# Design review: a minibinder against a Brevundimonas DUF86 protein

The target is a DUF86 domain-containing protein from Brevundimonas sp.

Target sequence: MRYPPSERARDALLAMRENIGRAQGLVRTATALTLAEDWARLYAVVRCLEIISEASRRLSYEMLARHPDIDWRRLKDAGNVYRHVYDALDASLILNTVIEALPPLSRAVDAEISPPETS

Starting binder: SKNYTPEEREENKELVREYLEIIKEYKEALRKVMEEKEKGDEEAYEEAKKKLFEIDKRMAKLREKVYSEIEVEEVNEIMVEILAE

Modelled complex:
Amino acid sequence: MRYPPSERARDALLAMRENIGRAQGLVRTATALTLAEDWARLYAVVRCLEIISEASRRLSYEMLARHPDIDWRRLKDAGNVYRHVYDALDASLILNTVIEALPPLSRAVDAEISPPETS
Amino acid sequence: SKNYTPEEREENKELVREYLEIIKEYKEALRKVMEEKEKGDEEAYEEAKKKLFEIDKRMAKLREKVYSEIEVEEVNEIMVEILAE
Repeated sequence: MRYPPSERARDALLAMRENIGRAQGLVRTATALTLAEDWARLYAVVRCLEIISEASRRLSYEMLARHPDIDWRRLKDAGNVYRHVYDALDASLILNTVIEALPPLSRAVDAEISPPETS
Repeated sequence: SKNYTPEEREENKELVREYLEIIKEYKEALRKVMEEKEKGDEEAYEEAKKKLFEIDKRMAKLREKVYSEIEVEEVNEIMVEILAE
């Protein structure tokens, strides 16, 4: 038997989807160096990652277990680790998170928002 | 959303594969920078950073091309597809 996600879990998934898209758009044309020099853009990316991290904490263990390919611990920790970004190396770490971790997360989030169809 | 012909989808997949390869290069270069920083070898650290930022420039150009030619939802699907191979 399968239950739909709670209203609170659904709100979290929608917030994640929105902020994944925002983070990806913000880095689309950036290098780590240009991102480090553009403080407003960098702070916006970090804020997106913080929102994603916080929202992921509201997802059920069952939901997380359906997506074992996602490093949920890394995502939950990302917002705290990058709170104080000071140089291009820090920007490189943030950029890597966005480009590597967010695409598979986006697909997992979309799947949970629109549950699989049964025949 | 945009529909792609089978031929366009194959071209998209090849472009995304190229992008994933340079992301791998970037990740490895970043690992090397962190390794040299931990060892405290200042000369090796600066050399590793140079290489990282050279890859960074190539990666940014390829990313721009990918997202100019392919819808973001399609890129996400292709990336997951390739990584599952």

All structures and changes in binding described here come from a computational model's assessment of each variant, and none has been measured.

## Step 1: L20M/I82T

L20M/I82T ranks higher than the starting design and becomes the baseline. Neither position 20, in the binder's first helix, nor position 82, in its third, keeps a lasting contact with the target before or after the edits. Elsewhere, binder Tyr45 comes to rest against target Leu89. An indirect adjustment of the helices is possible, but the contacts do not show which edit matters or why.

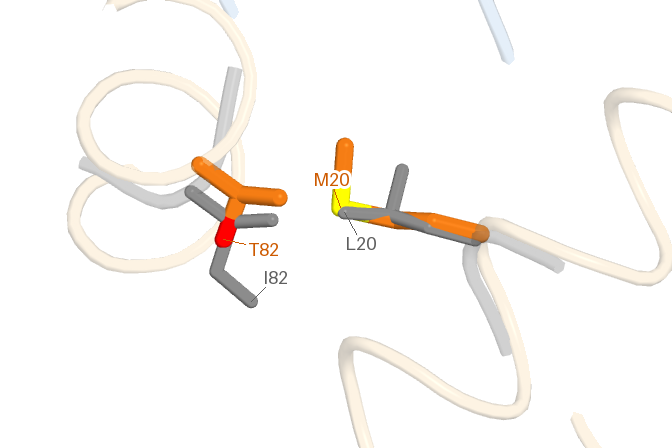
L20M/I82T, with old side chains in gray and new ones in orange; target residues, blue in the close-ups, are too distant to appear here. These views use one predicted model apiece and draw its polar contacts as dashes; the description keeps to bonds found in a majority of the models.

## Step 2: D56A/K57E

D56A/K57E is predicted to be very damaging, and the baseline stays. Binder Asp56 lies against target Thr31 and Ala32 and hydrogen-bonds to the Ala32 backbone. Alanine has no side-chain oxygen to accept that bond and only grazes both residues. The new Glu57 meets target Thr31, while binder Met34 and Tyr45 leave target Leu89. The missing hydrogen bond is the likeliest cause, although this pair cannot isolate it.

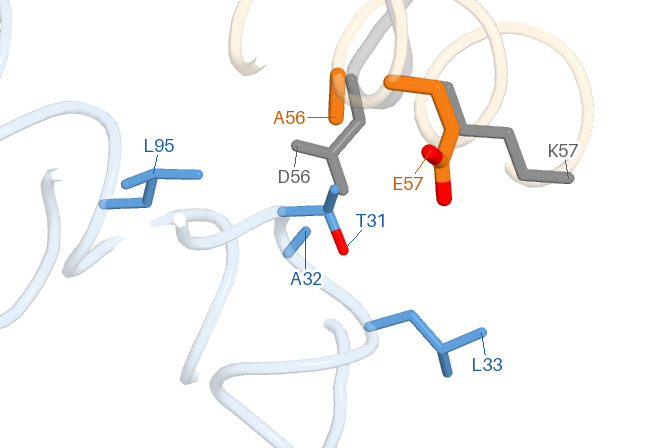
D56A/K57E beside target Thr31, Ala32, Leu33 and Leu95.

## Step 3: Y26F/R63Q

With Y26F/R63Q, the design is a much poorer predicted binder. The ring at binder position 26 still sits on target Ser92 and Asn96, but without its hydroxyl it cannot bond to the Ser92 backbone. Binder Arg63 bonds to the backbone of target Val27 and Ala30, whereas the shorter, neutral glutamine bonds to Val27 and Arg28. Binder Glu64 also loses target Thr29. Both edits disturb backbone hydrogen bonds, so either could be responsible.

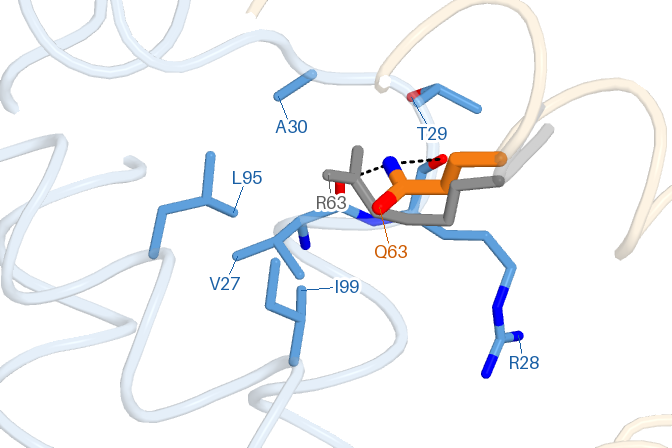
R63Q with target Val27 to Ala30, Leu95 and Ile99.

## Step 4: Y45W/V80T

Y45W/V80T ranks lower than the baseline and is dropped. Binder Tyr45 touches target Leu89, a contact the larger tryptophan does not maintain. In the third helix, binder Val80 lies against target Pro104 and Arg107, while threonine, similar in shape but polar, keeps only Arg107. Reduced nonpolar packing at either end of the interface may account for the decline.

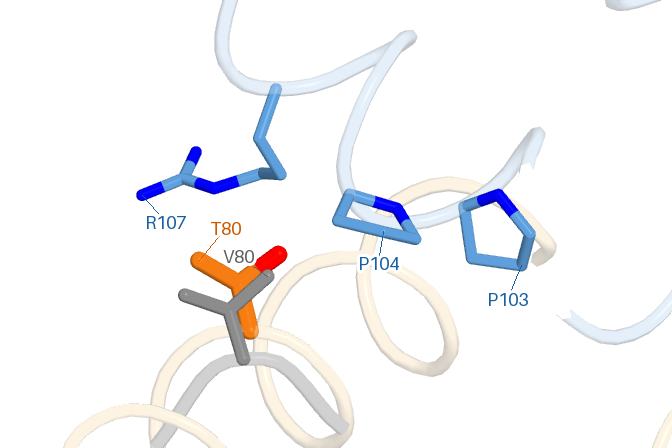
V80T next to target Pro103, Pro104 and Arg107.

## Step 5: Y19L/A60L

Y19L/A60L is expected to hurt binding. Binder Tyr19 only brushes target Ile99, and leucine gives up even that. At binder position 60, leucine extends alanine's contact with target Thr31 to Thr29 and Ala30. Its neighbours shift, however: binder Arg63 trades packing against target Arg28 for Ile99, and binder Glu64 leaves Thr29. Farther away, binder Tyr45 loses target Leu89. Extra bulk beside the target loop may displace more useful contacts than it adds.

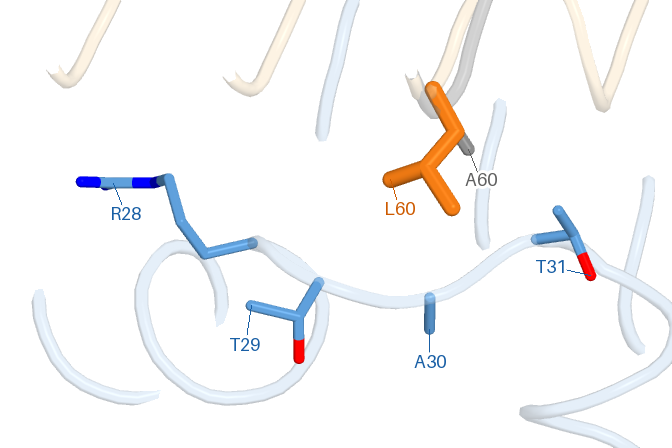
A60L facing target Arg28, Thr29, Ala30 and Thr31.

## Step 6: Y19F/I23L

Y19F/I23L ranks far below the baseline. Binder Leu23 meets target Ile99 as isoleucine does, and Phe19 engages it more fully than tyrosine. Binder Arg63 also reaches Ile99 and exchanges its packing against target Arg28 for a bond to that residue's backbone. These modest changes do not explain so large a fall.

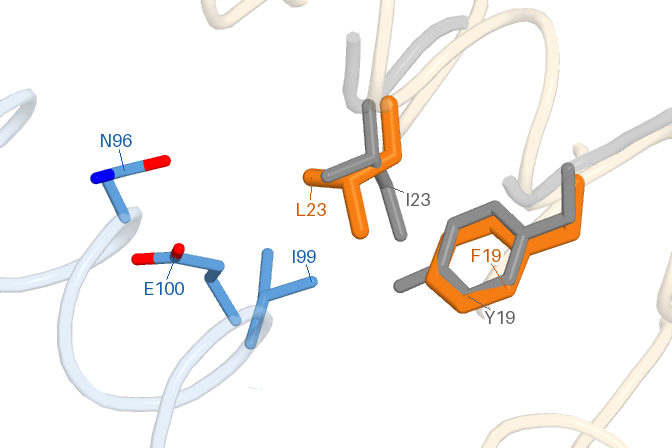
Y19F/I23L near target Asn96, Ile99 and Glu100.

## Step 7: V33A/K57E

V33A/K57E is predicted to be advantageous, and both edits enter the baseline. Shortening binder Val33 to alanine leaves only a glancing contact with target Leu89. Binder position 57 reverses its charge but remains at the fringe of target Thr31, and binder Ala60 loosens its hold on that threonine. No new contact accounts for the gain. Since K57E is compatible with an improvement here, D56A looks more likely to be the harmful edit in step 2.

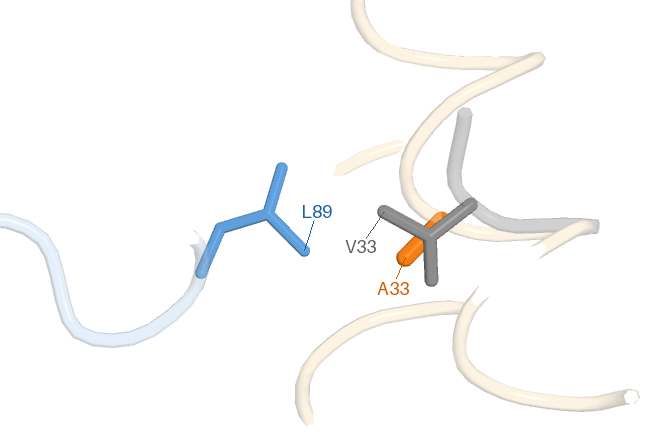
V33A beside target Leu89.

## Step 8: M59F/A60V

M59F/A60V is expected to hurt severely and is not kept. In the baseline, binder Met59 rests on target Ile99, and binder Ala60 skims target Arg28, Ala30 and Thr31. The variant cannot be placed reliably on the target, so its contacts are unknown. A rigid ring and a branched side chain may fit poorly where flexible methionine and small alanine sit.

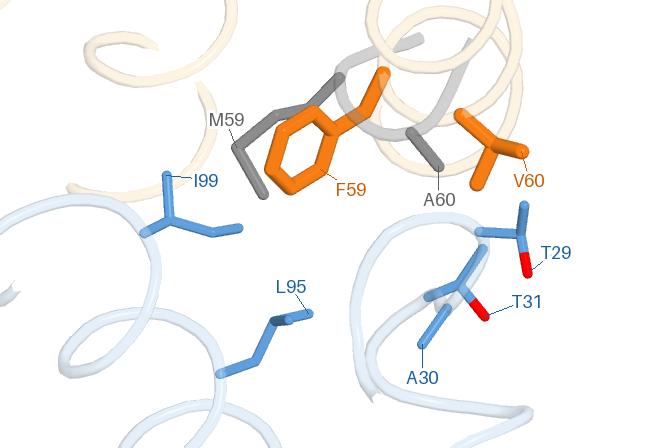
M59F/A60V with target Thr29, Ala30, Thr31, Leu95 and Ile99.

## Step 9: L52I/V80M

L52I/V80M gives a far poorer predicted binder. Binder position 52 stays at the margin of target Leu89 and Ser92, and binder Met80 retains valine's partners, target Pro104 and Arg107. The losses appear elsewhere, as binder Met34 parts from target Leu89 and binder Asn76 from target Pro103. The longer side chain at 80 might nudge the third helix, though altered branching at 52 could also disturb the fit.

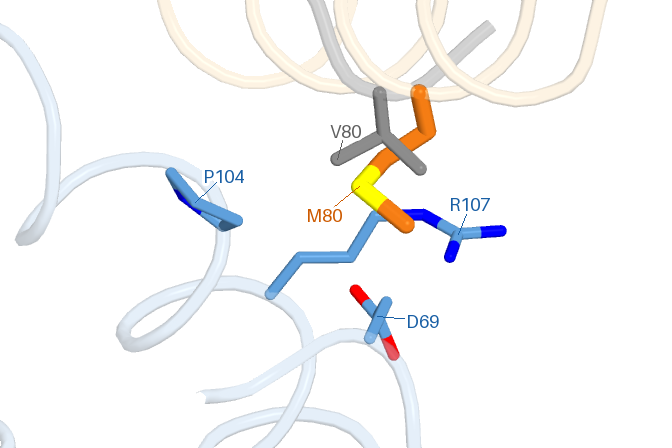
V80M among target Asp69, Pro104 and Arg107.

## Step 10: Y67F/N76E

Y67F/N76E ranks much lower, leaving the baseline unchanged. Before the edits, binder Tyr67 lies along target Arg28 and binder Asn76 against target Pro103. Afterwards the binder is modelled in a different position, with Phe67 faintly touching target Arg74, Val81 and Leu93, and Glu76 against target Asn80. The move suggests that the lost hydroxyl, the added charge or both make the original site less favorable.

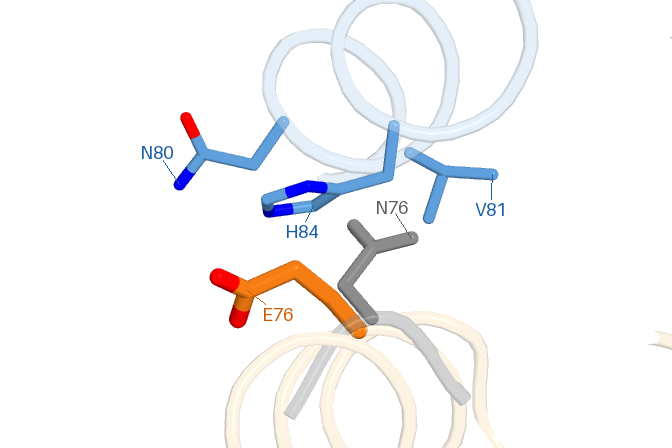
N76E near target Asn80, Val81 and His84, with the old binder superimposed on the new pose.

## Step 11: D56Y/M59W

D56Y/M59W is predicted to be highly damaging. It replaces binder Asp56, which bonds to the backbone of target Ala32, and binder Met59, which covers target Ile99, with large aromatic residues. No dependable arrangement of the complex emerges. Crowding and loss of the aspartate's bond are plausible causes, in line with steps 2 and 8.

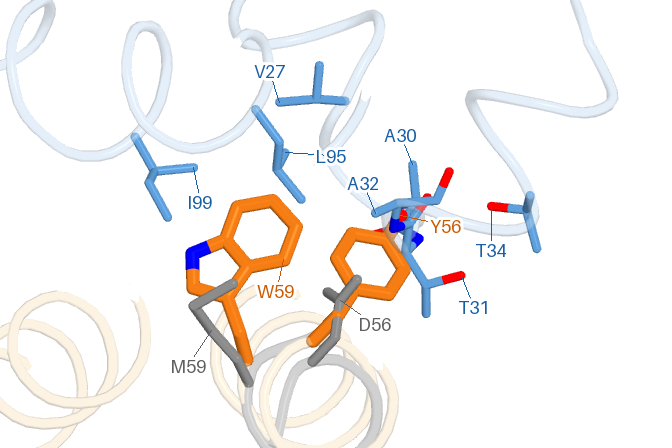
D56Y/M59W overlaid on the baseline pose, with target residues including Thr31, Ala32, Leu95 and Ile99.

## Step 12: Y26Q/Y67M

Y26Q/Y67M falls far below the baseline in the ranking. Binder Tyr26 normally sets its ring against target Ser92 and Asn96 while hydrogen-bonding to Ser92, and binder Tyr67 offers a flat face to target Arg28. The variant's placement is too uncertain to read new contacts. Glutamine can form hydrogen bonds and methionine can pack, but presumably they do not reproduce tyrosine's combination of reach, rigidity and a polar tip.

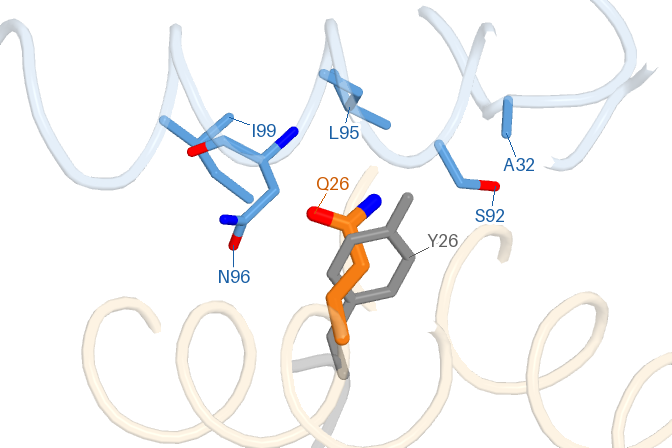
Y26Q placed on the baseline pose, near target Ala32, Ser92, Leu95, Asn96 and Ile99.

## Step 13: F53H/E77R

F53H/E77R is expected to help, and the pair is carried forward. Binder Phe53 touches target Leu33 and Ala88, while the smaller, more polar histidine keeps only Leu33. Binder Glu77 hardly reaches target Arg107, but Arg77 lies against it. Arginines can stack despite their shared charge, which may contribute here. Binder Glu73 also ends up near target Asp110, another pairing of like charges. Simple charge matching therefore does not explain the gain, and neither edit can be credited alone.

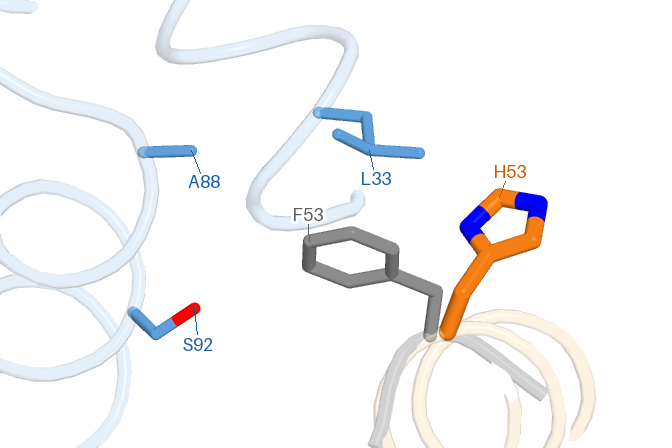
F53H beside target Leu33, Ala88 and Ser92.

## Step 14: Y26Q/K27D

Y26Q/K27D makes the design a much poorer predicted binder. Besides removing the tyrosine that bonds to target Ser92, it replaces binder Lys27, which forms a salt bridge with target Glu100. An aspartate there would present a negative charge to that glutamate. Repulsion is only an inference, because the variant has no trustworthy bound structure and Y26Q also features in the large loss of step 12.

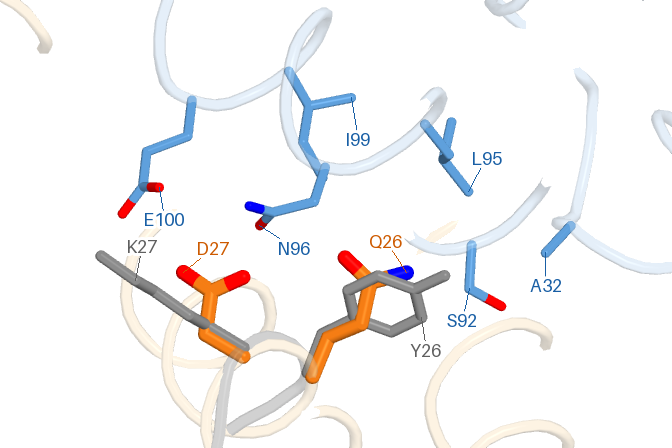
Y26Q/K27D superimposed on the baseline pose, with target residues including Ser92, Asn96 and Glu100.

## Step 15: E64D/E73Q

E64D/E73Q is predicted to be strongly damaging and is set aside. Binder Asp64 keeps glutamate's contact with target Thr29 and adds a salt bridge to target Arg28. Binder Gln73 removes the negative charge near target Asp110 and just brushes Arg107. New hydrogen bonds also join binder Arg63 to the target Arg28 backbone and binder Asn76 to target Ser106. These changes look favorable and leave the outcome unexplained.

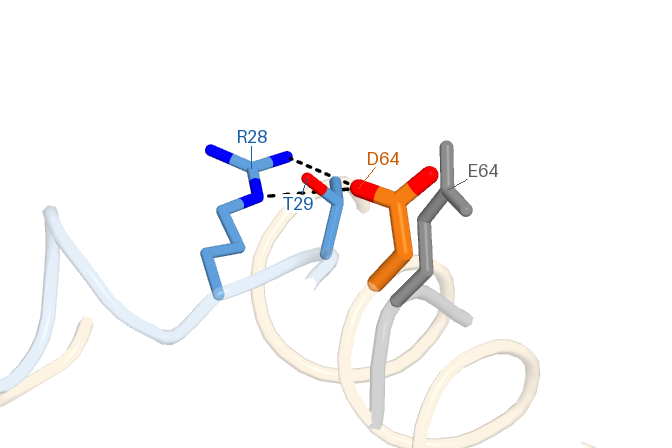
E64D next to target Arg28 and Thr29.

## Step 16: H53Y/R63Q

H53Y/R63Q ranks far lower than the baseline. Binder Tyr53 gives up histidine's contact with target Leu33 and only skirts Ala88, Leu89 and Ser92. Binder Gln63 repeats the pattern of step 3, bonding to the backbone of target Val27 and Arg28 but no longer Ala30, while binder Glu64 loses target Thr29. Binder Glu73 also moves away from target Asp110. The recurrence suggests that arginine's reach matters at this loop, though R63Q is accompanied by another edit each time.

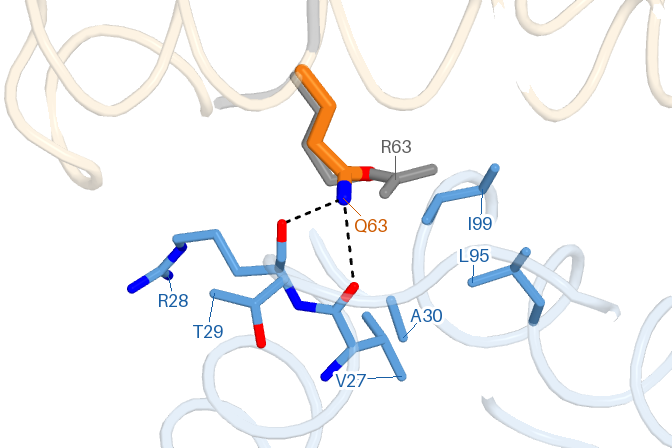
R63Q alongside target Val27, Arg28, Thr29, Ala30, Leu95 and Ile99.

## Step 17: L30M/Y67F

L30M/Y67F is expected to hurt greatly. In the baseline, binder Leu30 nestles among target Leu89, Ser92 and Leu93, and binder Tyr67 meets target Arg28. The variant finds no well-defined position on the target. Methionine may fill the leucine patch less snugly, but Y67F is shared with step 10, so the missing hydroxyl is also a suspect.

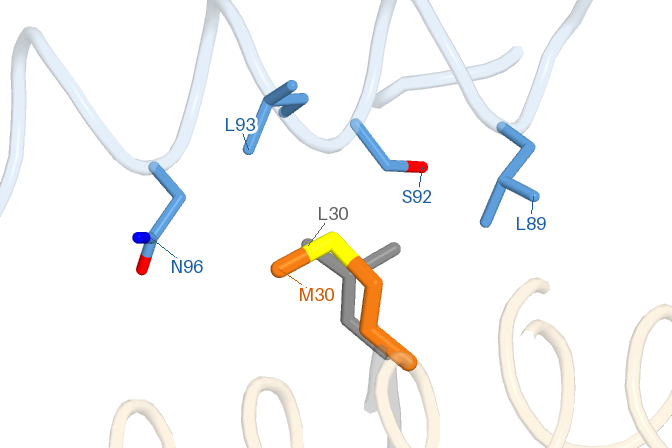
L30M with target Leu89, Ser92, Leu93 and Asn96.

## Step 18: D56L/N76S

D56L/N76S yields a far poorer predicted binder and is not adopted. Leucine resembles binder Asp56 in shape, but its side chain cannot bond to the backbone of target Ala32. Serine is shorter than binder Asn76, which touches target Pro103 and Arg107. The modelled complex is too uncertain to confirm either loss, although the result agrees with the other replacements of Asp56.

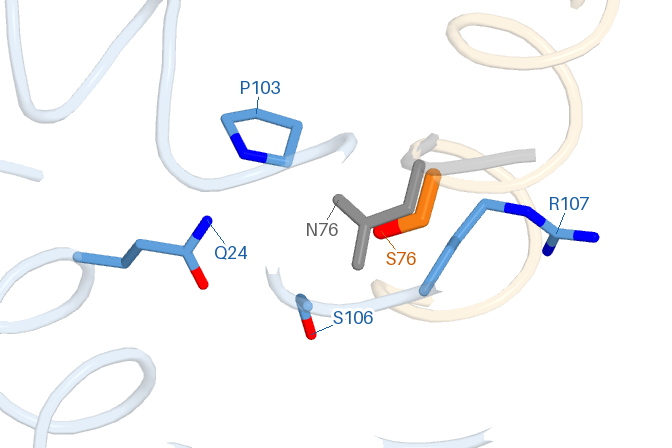
N76S overlaid on the baseline pose, near target Gln24, Pro103, Ser106 and Arg107.

## The final design

The best design is the baseline from step 13, which carries L20M/V33A/F53H/K57E/E77R/I82T. It ranks far higher than the start, and its interface is predicted with confidence.

Final binder: SKNYTPEEREENKELVREYMEIIKEYKEALRKAMEEKEKGDEEAYEEAKKKLHEIDERMAKLREKVYSEIEVEEVNRIMVETLAE

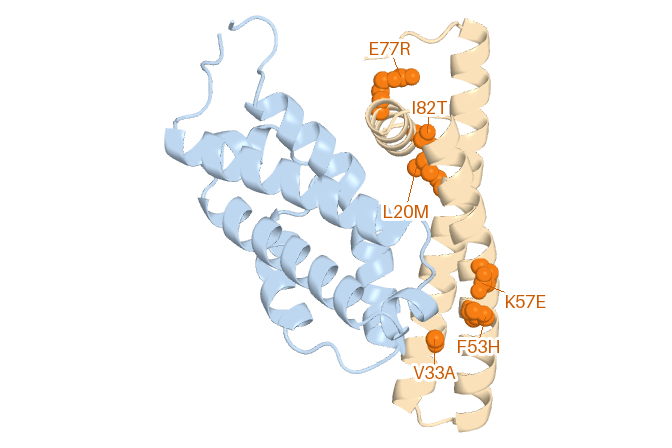
The whole final complex, with the target in pale blue, the binder in pale orange and side chains that differ from the start as orange spheres.

## What this target wants from a binder

Because every step pairs two edits, preferences at single positions are inferences. On the binder's first helix, the predictions favor a tyrosine at 26 to bond with target Ser92, a positive charge at 27 opposite target Glu100, and aliphatic side chains at 23 and 30: isoleucine against target Ile99 and leucine against target Leu89 and Leu93. Binder Met34, Lys37 and Tyr45 complete the cover around Leu89, with Lys37 also pairing with target Asp87.

On the second helix, they favor polar groups that reach the target's backbone: binder Asp56 for target Ala32, and binder Arg63 for target Val27 and Ala30. Around these, the binder does best with flexible Met59, small Ala60, Glu64 beside target Thr29 and Tyr67 against target Arg28. On the third helix, neutral Asn76, nonpolar Met79 and compact Val80 suit the surface formed by target Pro103, Pro104 and Arg107.

The predictions disfavor pairs that remove those backbone hydrogen bonds, add bulk at binder positions 59, 60 or 80, replace Tyr67, or put an acid at 27 or 76. Even conservative swaps and an added salt bridge can accompany large losses. The predicted gains come from edits at the rim of the interface or away from it, with the central side chains left intact.